Designing a minibinder for the putative HTH-type transcriptional regulator YtcD

Bacterial target sequence: MRPSREMEGYPHAEVYECLTDILKCKWTLEILDAISRGICRPGQLGRALPGLTPKVLQERVRKLERYGILQRIAYPTIPPHVEYRFTPRGERLAELLQTIRQFAEQWDKQNADSGTDHL

Starting binder: DDDDDDEFELDEEDEGLSPGKRRYRTMKRIMKRILRFYKKRGIISKKQFEKIMEQMMKKLEEYLLEEQ

The two are predicted to dock like this:
Amino acid sequence: MRPSREMEGYPHAEVYECLTDILKCKWTLEILDAISRGICRPGQLGRALPGLTPKVLQERVRKLERYGILQRIAYPTIPPHVEYRFTPRGERLAELLQTIRQFAEQWDKQNADSGTDHL
Amino acid sequence: DDDDDDEFELDEEDEGLSPGKRRYRTMKRIMKRILRFYKKRGIISKKQFEKIMEQMMKKLEEYLLEEQ
């Protein structure tokens, strides 16, 4: 039996490594943020993120797929269409991003009139 | 196209820091990167940055250092 390190037996160690590596790259956070809000088709992403080329988009999503964060779903329609969705592992990252947005909104409301904190 | 690539390394190789301290520094760097992204986009303000950082680190510490 191997002794445990801070990485082994640590269920979110993969998330830390993933975040470090993917956050090096431009567009990664923009793409993840858009997908978390339902913008999940390549054409939609390109329109929502001016300056993101199809080549760069493909490079970023391939990396996110290799990390098990996103999955590419090809629907058997005519013509076929593609969506990118969070995997179960990627849902934790999506929750982190959403929590940050909620903190920002909640903080502004508390400064205005609300004292309620949703966790 | 991605000339603006900003690469950084974690301070994990800084020395024989305890596992908890290395993990905390890693969390802090990751969170700072994410919050800079939101600040650049105007979703959080400069004043909010520090307070959100403090709150998020507290929640992460609660989840990560105590339980898995």

Every structure and every effect on binding described here comes from computation, not experiment.

Weaker or stronger: the starting binder with L10->A/I30->H/K59->R?

Result: Weaker, the prediction says. In the starting design, our incumbent, L10 in helix 1 rests on target T20, and I30 in helix 2 on target Y16 and L19; K59 has no regular partner. The mutant cannot be placed reliably. Shrinking one hydrophobic contact and making another polar could both cost binding.

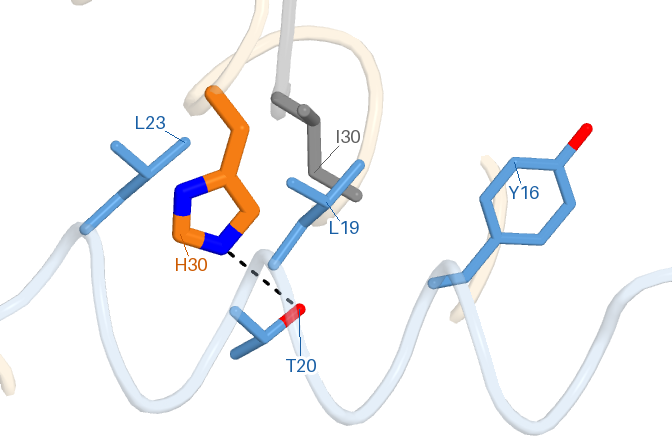
I30->H near target Y16, L19 and L23, with the old side chain gray, the new one orange and target residues blue. Throughout, dashed lines are the polar contacts of just the one model drawn; some don't hold up in repeat predictions, and the text doesn't count them.

How is binding affected by R23->Y?

Result: It isn't, really, in the model. Tyrosine meets target Y10 and Y16 from helix 2, as arginine did, so the charge seems dispensable. The binder shifts, its Q55 moving from target F103 to W107. The incumbent stays.

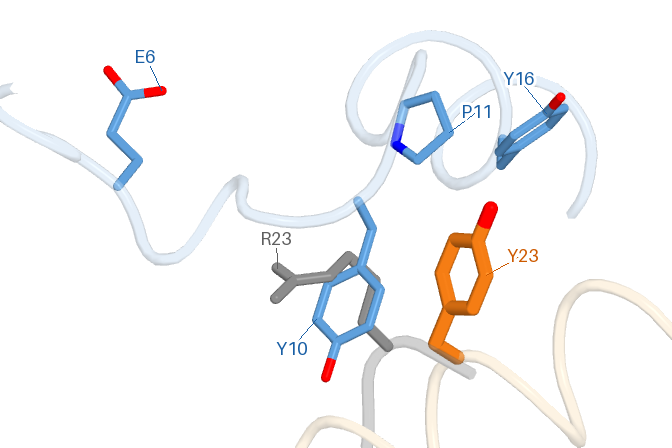
R23->Y beside target Y10 and Y16.

D5->H/I30->N/K51->R: good idea or bad idea for binding?

Result: Bad idea; predicted binding drops. Binder D5 has no lasting contact, and K51 in helix 3 lies against target W107. No clear binding mode emerges. Polar asparagine at 30 probably suits target L19 poorly, though its effect is not isolated.

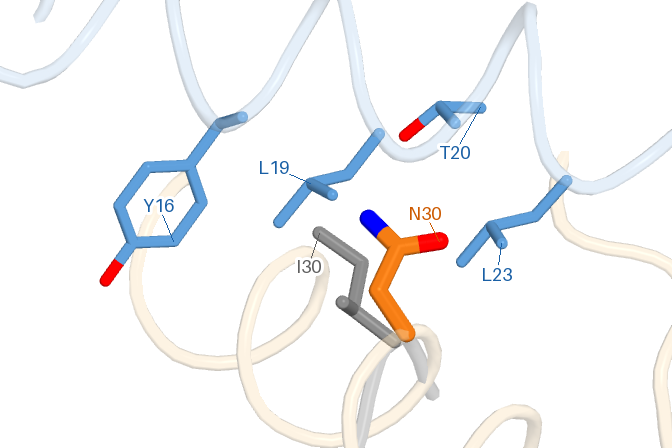
I30->N overlaid on the earlier pose, near target Y16 and L19.

Is the binder weaker or stronger with L10->N/F37->W/L64->F?

Result: Weaker, as computed. Binder F37 in helix 2 covers target L29, E30 and D33, while L64 in helix 3 meets target Y16. Larger rings might crowd these sites, and asparagine makes the contact with target T20 polar, but the mutant's placement is too uncertain to tell.

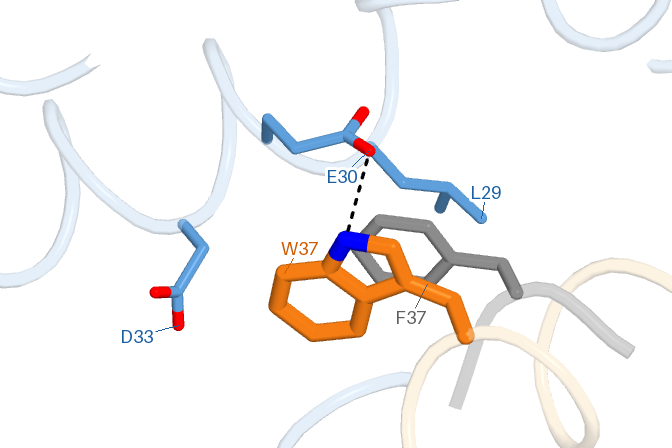
F37->W with target L29, E30 and D33.

What does Q55->H do to binding?

Result: Little, by prediction. Q55 in helix 3 leans on target F103. The mutant's position on the target is uncertain, so contacts cannot explain the tie. Glutamine stays.

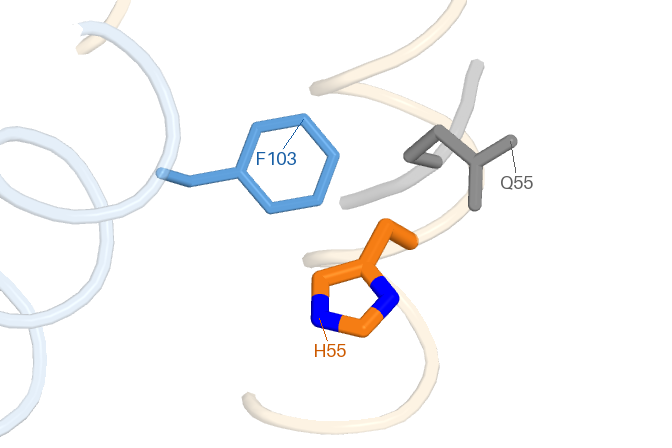
Q55->H next to target F103.

Is L35->F/I44->V/K59->N a good idea for binding?

Result: No; expected affinity falls. Binder L35 in helix 2 sits against target I100, loop residue I44 only grazes target A104, and K59 has no consistent contact. Phenylalanine may be too bulky at 35, but no dependable complex is available to check.

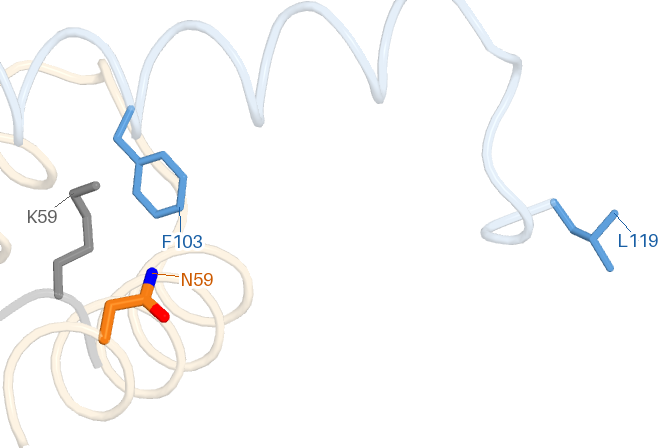
K59->N with target F103 and L119.

Weaker or stronger with Y38->S?

Result: Predicted weaker. Y38 in helix 2 nestles against target L97, I100 and R101 and hydrogen-bonds to the L97 backbone. With serine, the binder finds no clear placement. Serine keeps a hydroxyl but lacks the ring and its reach, which suggests that this site needs filling.

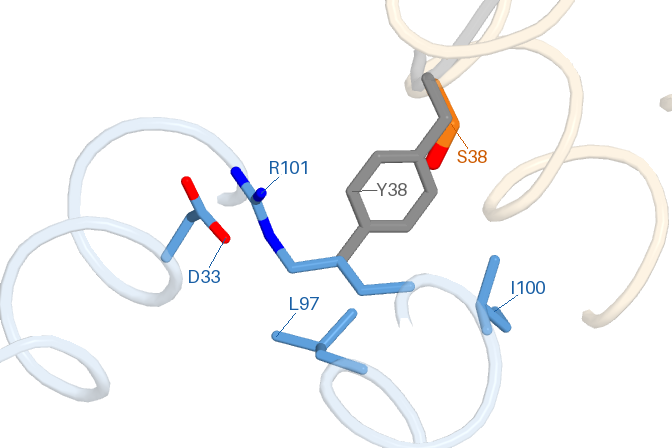
Y38->S overlaid on the earlier pose, among target L97, I100 and R101.

How does binding respond to I52->R/M56->Q/L64->I?

Result: Negatively, in the model. In helix 3, I52 touches target F103 and A104, and M56 touches target T99, I100 and F103. Charged and polar replacements probably suit this oily surface badly. The mutant's arrangement is unresolved, and the change at 64, beside target Y16, cannot be judged separately.

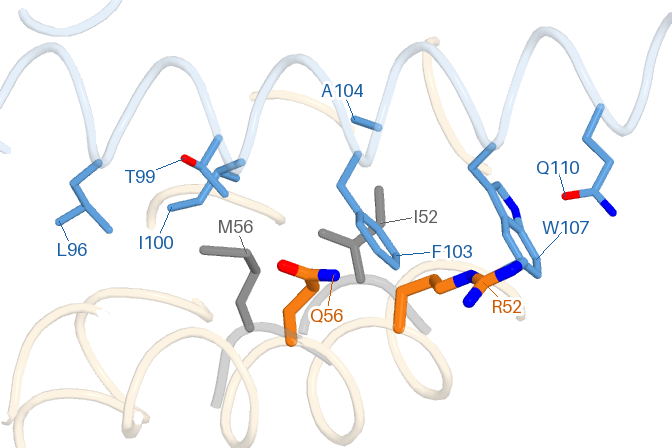
I52->R/M56->Q near target I100, F103 and A104.

Good idea or bad idea: R33->Y/Q48->I/K51->M?

Result: Neither, really. Predicted binding holds steady. Binder Y33 keeps arginine's hydrogen bond to the target L23 backbone and adds contact with L29. In helix 3, I48 trades hydrogen bonds to target A104 and D108 for packing on F103, A104 and W107, while M51 reaches F103 as well as W107. Gains and losses may cancel, and the incumbent remains.

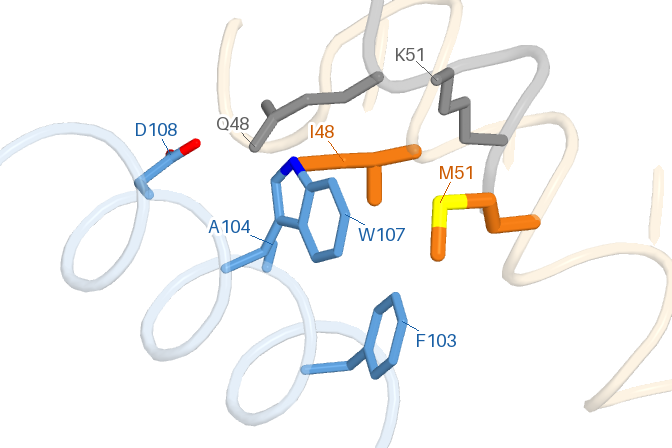
Q48->I/K51->M with target F103, A104, W107 and D108.

Does D2->Q make the binder weaker or stronger?

Result: Neither, as modelled. This residue in the opening loop goes from no stable contact to touching target K26, while binder Y38 loses its hydrogen bond to target L97. Neither difference seems decisive, and the change is not kept.

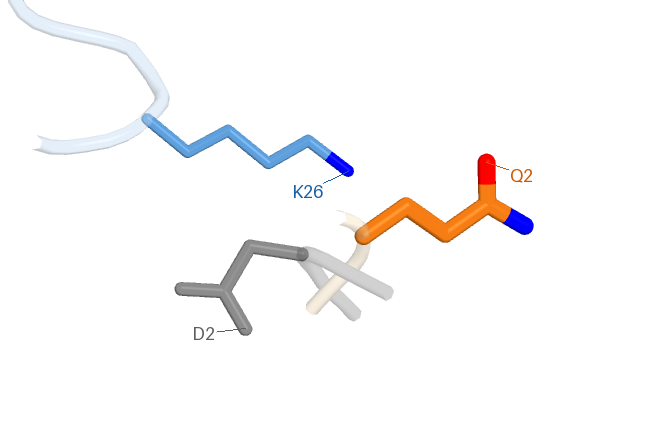
D2->Q near target K26, with the old binder overlaid on the new pose.

How is binding affected by Y38->L/Q48->H/M56->I?

Result: Negatively, the computation suggests. Leucine lacks the ring and hydroxyl that binder Y38 presents to target L97. Histidine may not reproduce Q48's hydrogen bonds, and branched isoleucine may fit target I100 and F103 less well than flexible methionine. These are guesses, since the mutant has no trustworthy placement.

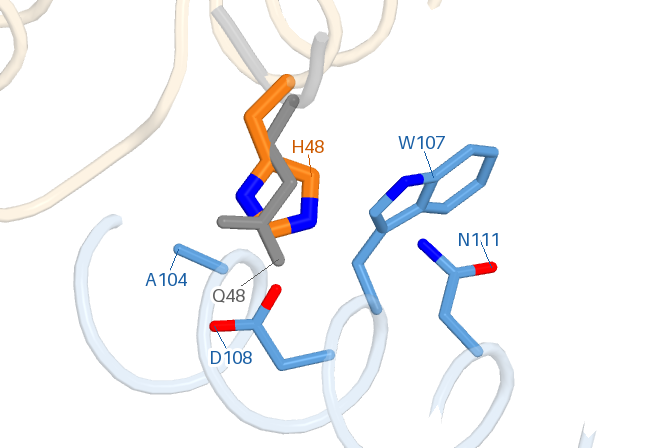
Q48->H near target A104, W107 and D108.

L64->V: good or bad for binding?

Result: Good; predicted affinity rises. Leucine, late in helix 3, meets only target Y16, whereas valine meets H12, V15 and Y16. Binder P19 also reaches target Y10. The shorter side chain may let the helix settle closer. This mutant becomes the incumbent.

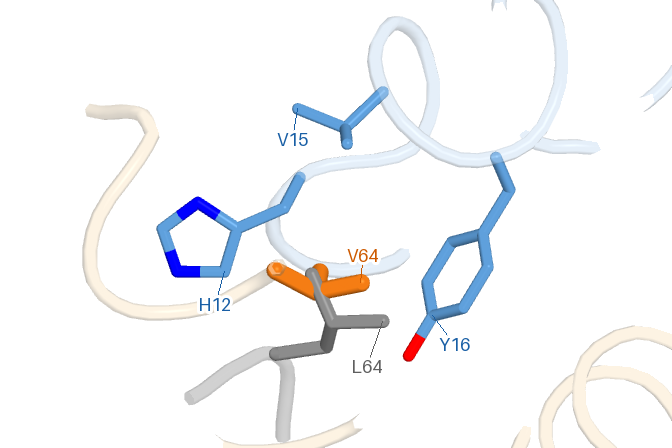
L64->V with target H12, V15 and Y16, the old binder overlaid on the new pose.

Weaker or stronger: the incumbent with D6->S/L10->Y/R33->L?

Result: Much weaker, by prediction. Neither D6 nor L10 in helix 1 holds the target consistently in the incumbent, but R33 in helix 2 hydrogen-bonds to the target L23 backbone. Leucine's side chain cannot do that, making it a suspect, although the mutant yields no reliable complex. The incumbent stands.

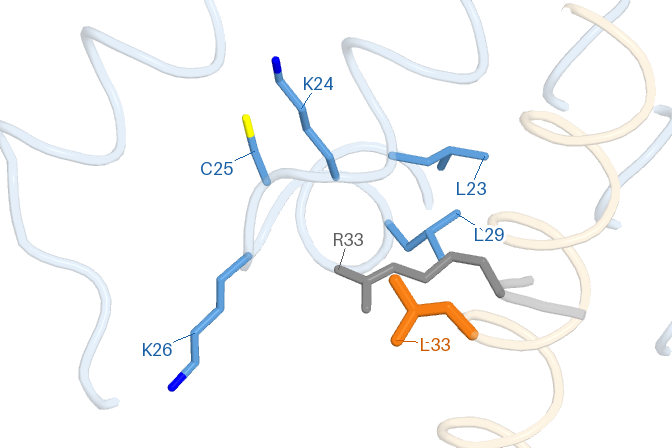
R33->L overlaid on the earlier pose, near target L23 and L29.

What happens to binding with F8->W/K51->A/E67->M?

Result: It improves greatly in the model. F8 in helix 1 has no steady partner, but the larger tryptophan reaches target T20, L23 and K24. Binder A51 still touches target W107. At the end of helix 3, M67 gives up glutamate's salt bridges to target R89 and R92 and lies against both, keeping contact with V15. Added nonpolar packing plausibly outweighs the lost charge pairing. All three changes carry forward.

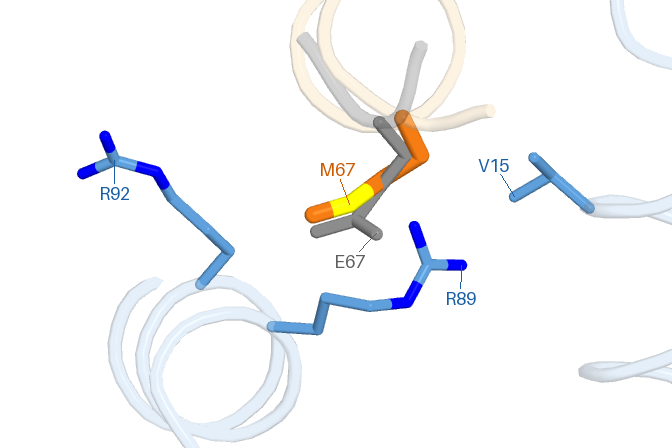
E67->M among target V15, R89 and R92.

Is L35->K/L60->M/E66->I a good idea or a bad one?

Result: Bad idea; predicted binding drops sharply. Binder K35 loses leucine's contact with target I100. In helix 3, M60 and I66 turn glancing contacts with target L96 and R92, respectively, into firmer ones, but M67 loses R92 and Y63 loses V15. A charge near hydrophobic I100 may be costly, or helix 3 may sit less well. The changes are dropped.

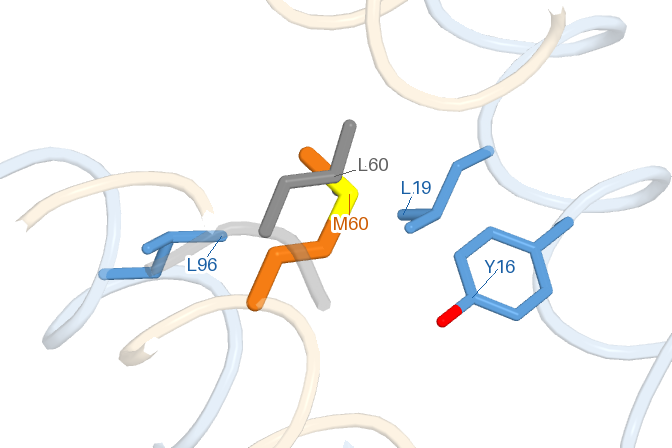
L60->M near target Y16, L19 and L96.

Weaker or stronger with I44->V/Q48->S/Y63->F?

Result: Stronger, as computed. Binder V44 still just brushes target A104, and S48 keeps W107 while losing A104. In helix 3, F63 retains target L19, R92 and L93 and swaps V15 for L96. Shedding the hydroxyl may suit this leucine-rich patch, though the credit cannot be divided. Binder M31 and I34 take over target I100 from L35. This is the new incumbent.

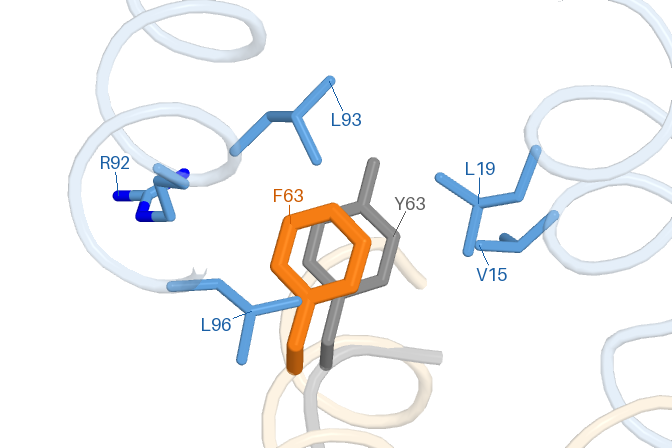
Y63->F among target L19, R92, L93 and L96.

How is binding affected by E13->W/V44->F/A51->Y?

Result: Positively, the model predicts. Loop position 13 has no regular target contact before or after. Binder F44 lies against target A104 and D108, where valine hardly reached A104, and Y51 adds target F103 to W107. The backbone of binder S45 also gains a hydrogen bond to target D108. The rings at 44 and 51 probably cover this target helix more fully. The changes are kept.

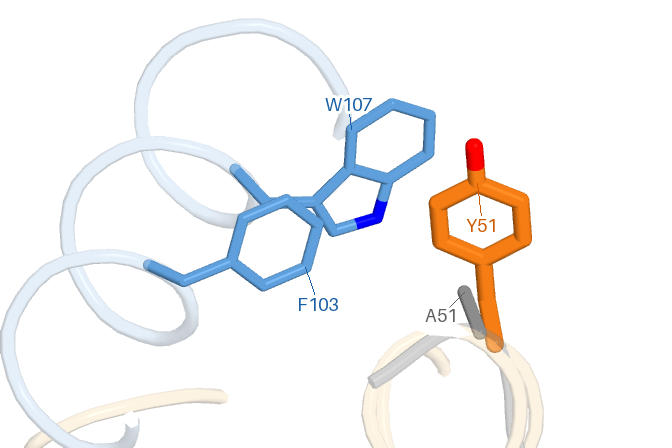
A51->Y beside target F103 and W107.

This mutant is the best overall, with predicted binding far above the start and a confidently modelled interface.

Final binder: DDDDDDEWELDEWDEGLSPGKRRYRTMKRIMKRILRFYKKRGIFSKKSFEYIMEQMMKKLEEFVLEMQ

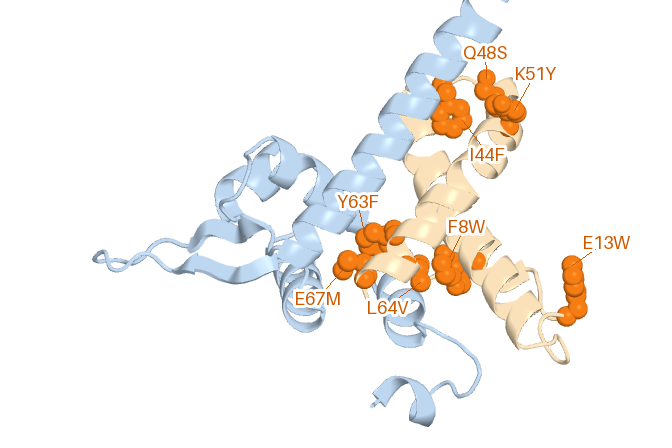
The final complex, with the target pale blue, the binder pale orange and side chains that differ from the start as orange spheres.

The predictions favor broad hydrophobic coverage from binder helices 2 and 3: I30 on target L19, I34 on L23, L97 and I100, and I52 and M56 around F103. They favor compact valine at 64 and a large tyrosine at 38, the positions with the clearest single-change evidence. Within combined changes, they favor aromatics at 8, 44 and 51, phenylalanine at 63 and methionine at 67. Polar contacts complete the modelled interface, with binder R33 bonding to the target L23 backbone, R41 pairing with target D33, and S45 and S48 bonding to target D108.

The predictions argue against shrinking Y38 to serine. More tentatively, since these changes come in groups, they disfavor polar or charged residues at binder positions 30, 35, 52 and 56, and losing the hydrogen-bond donor at 33.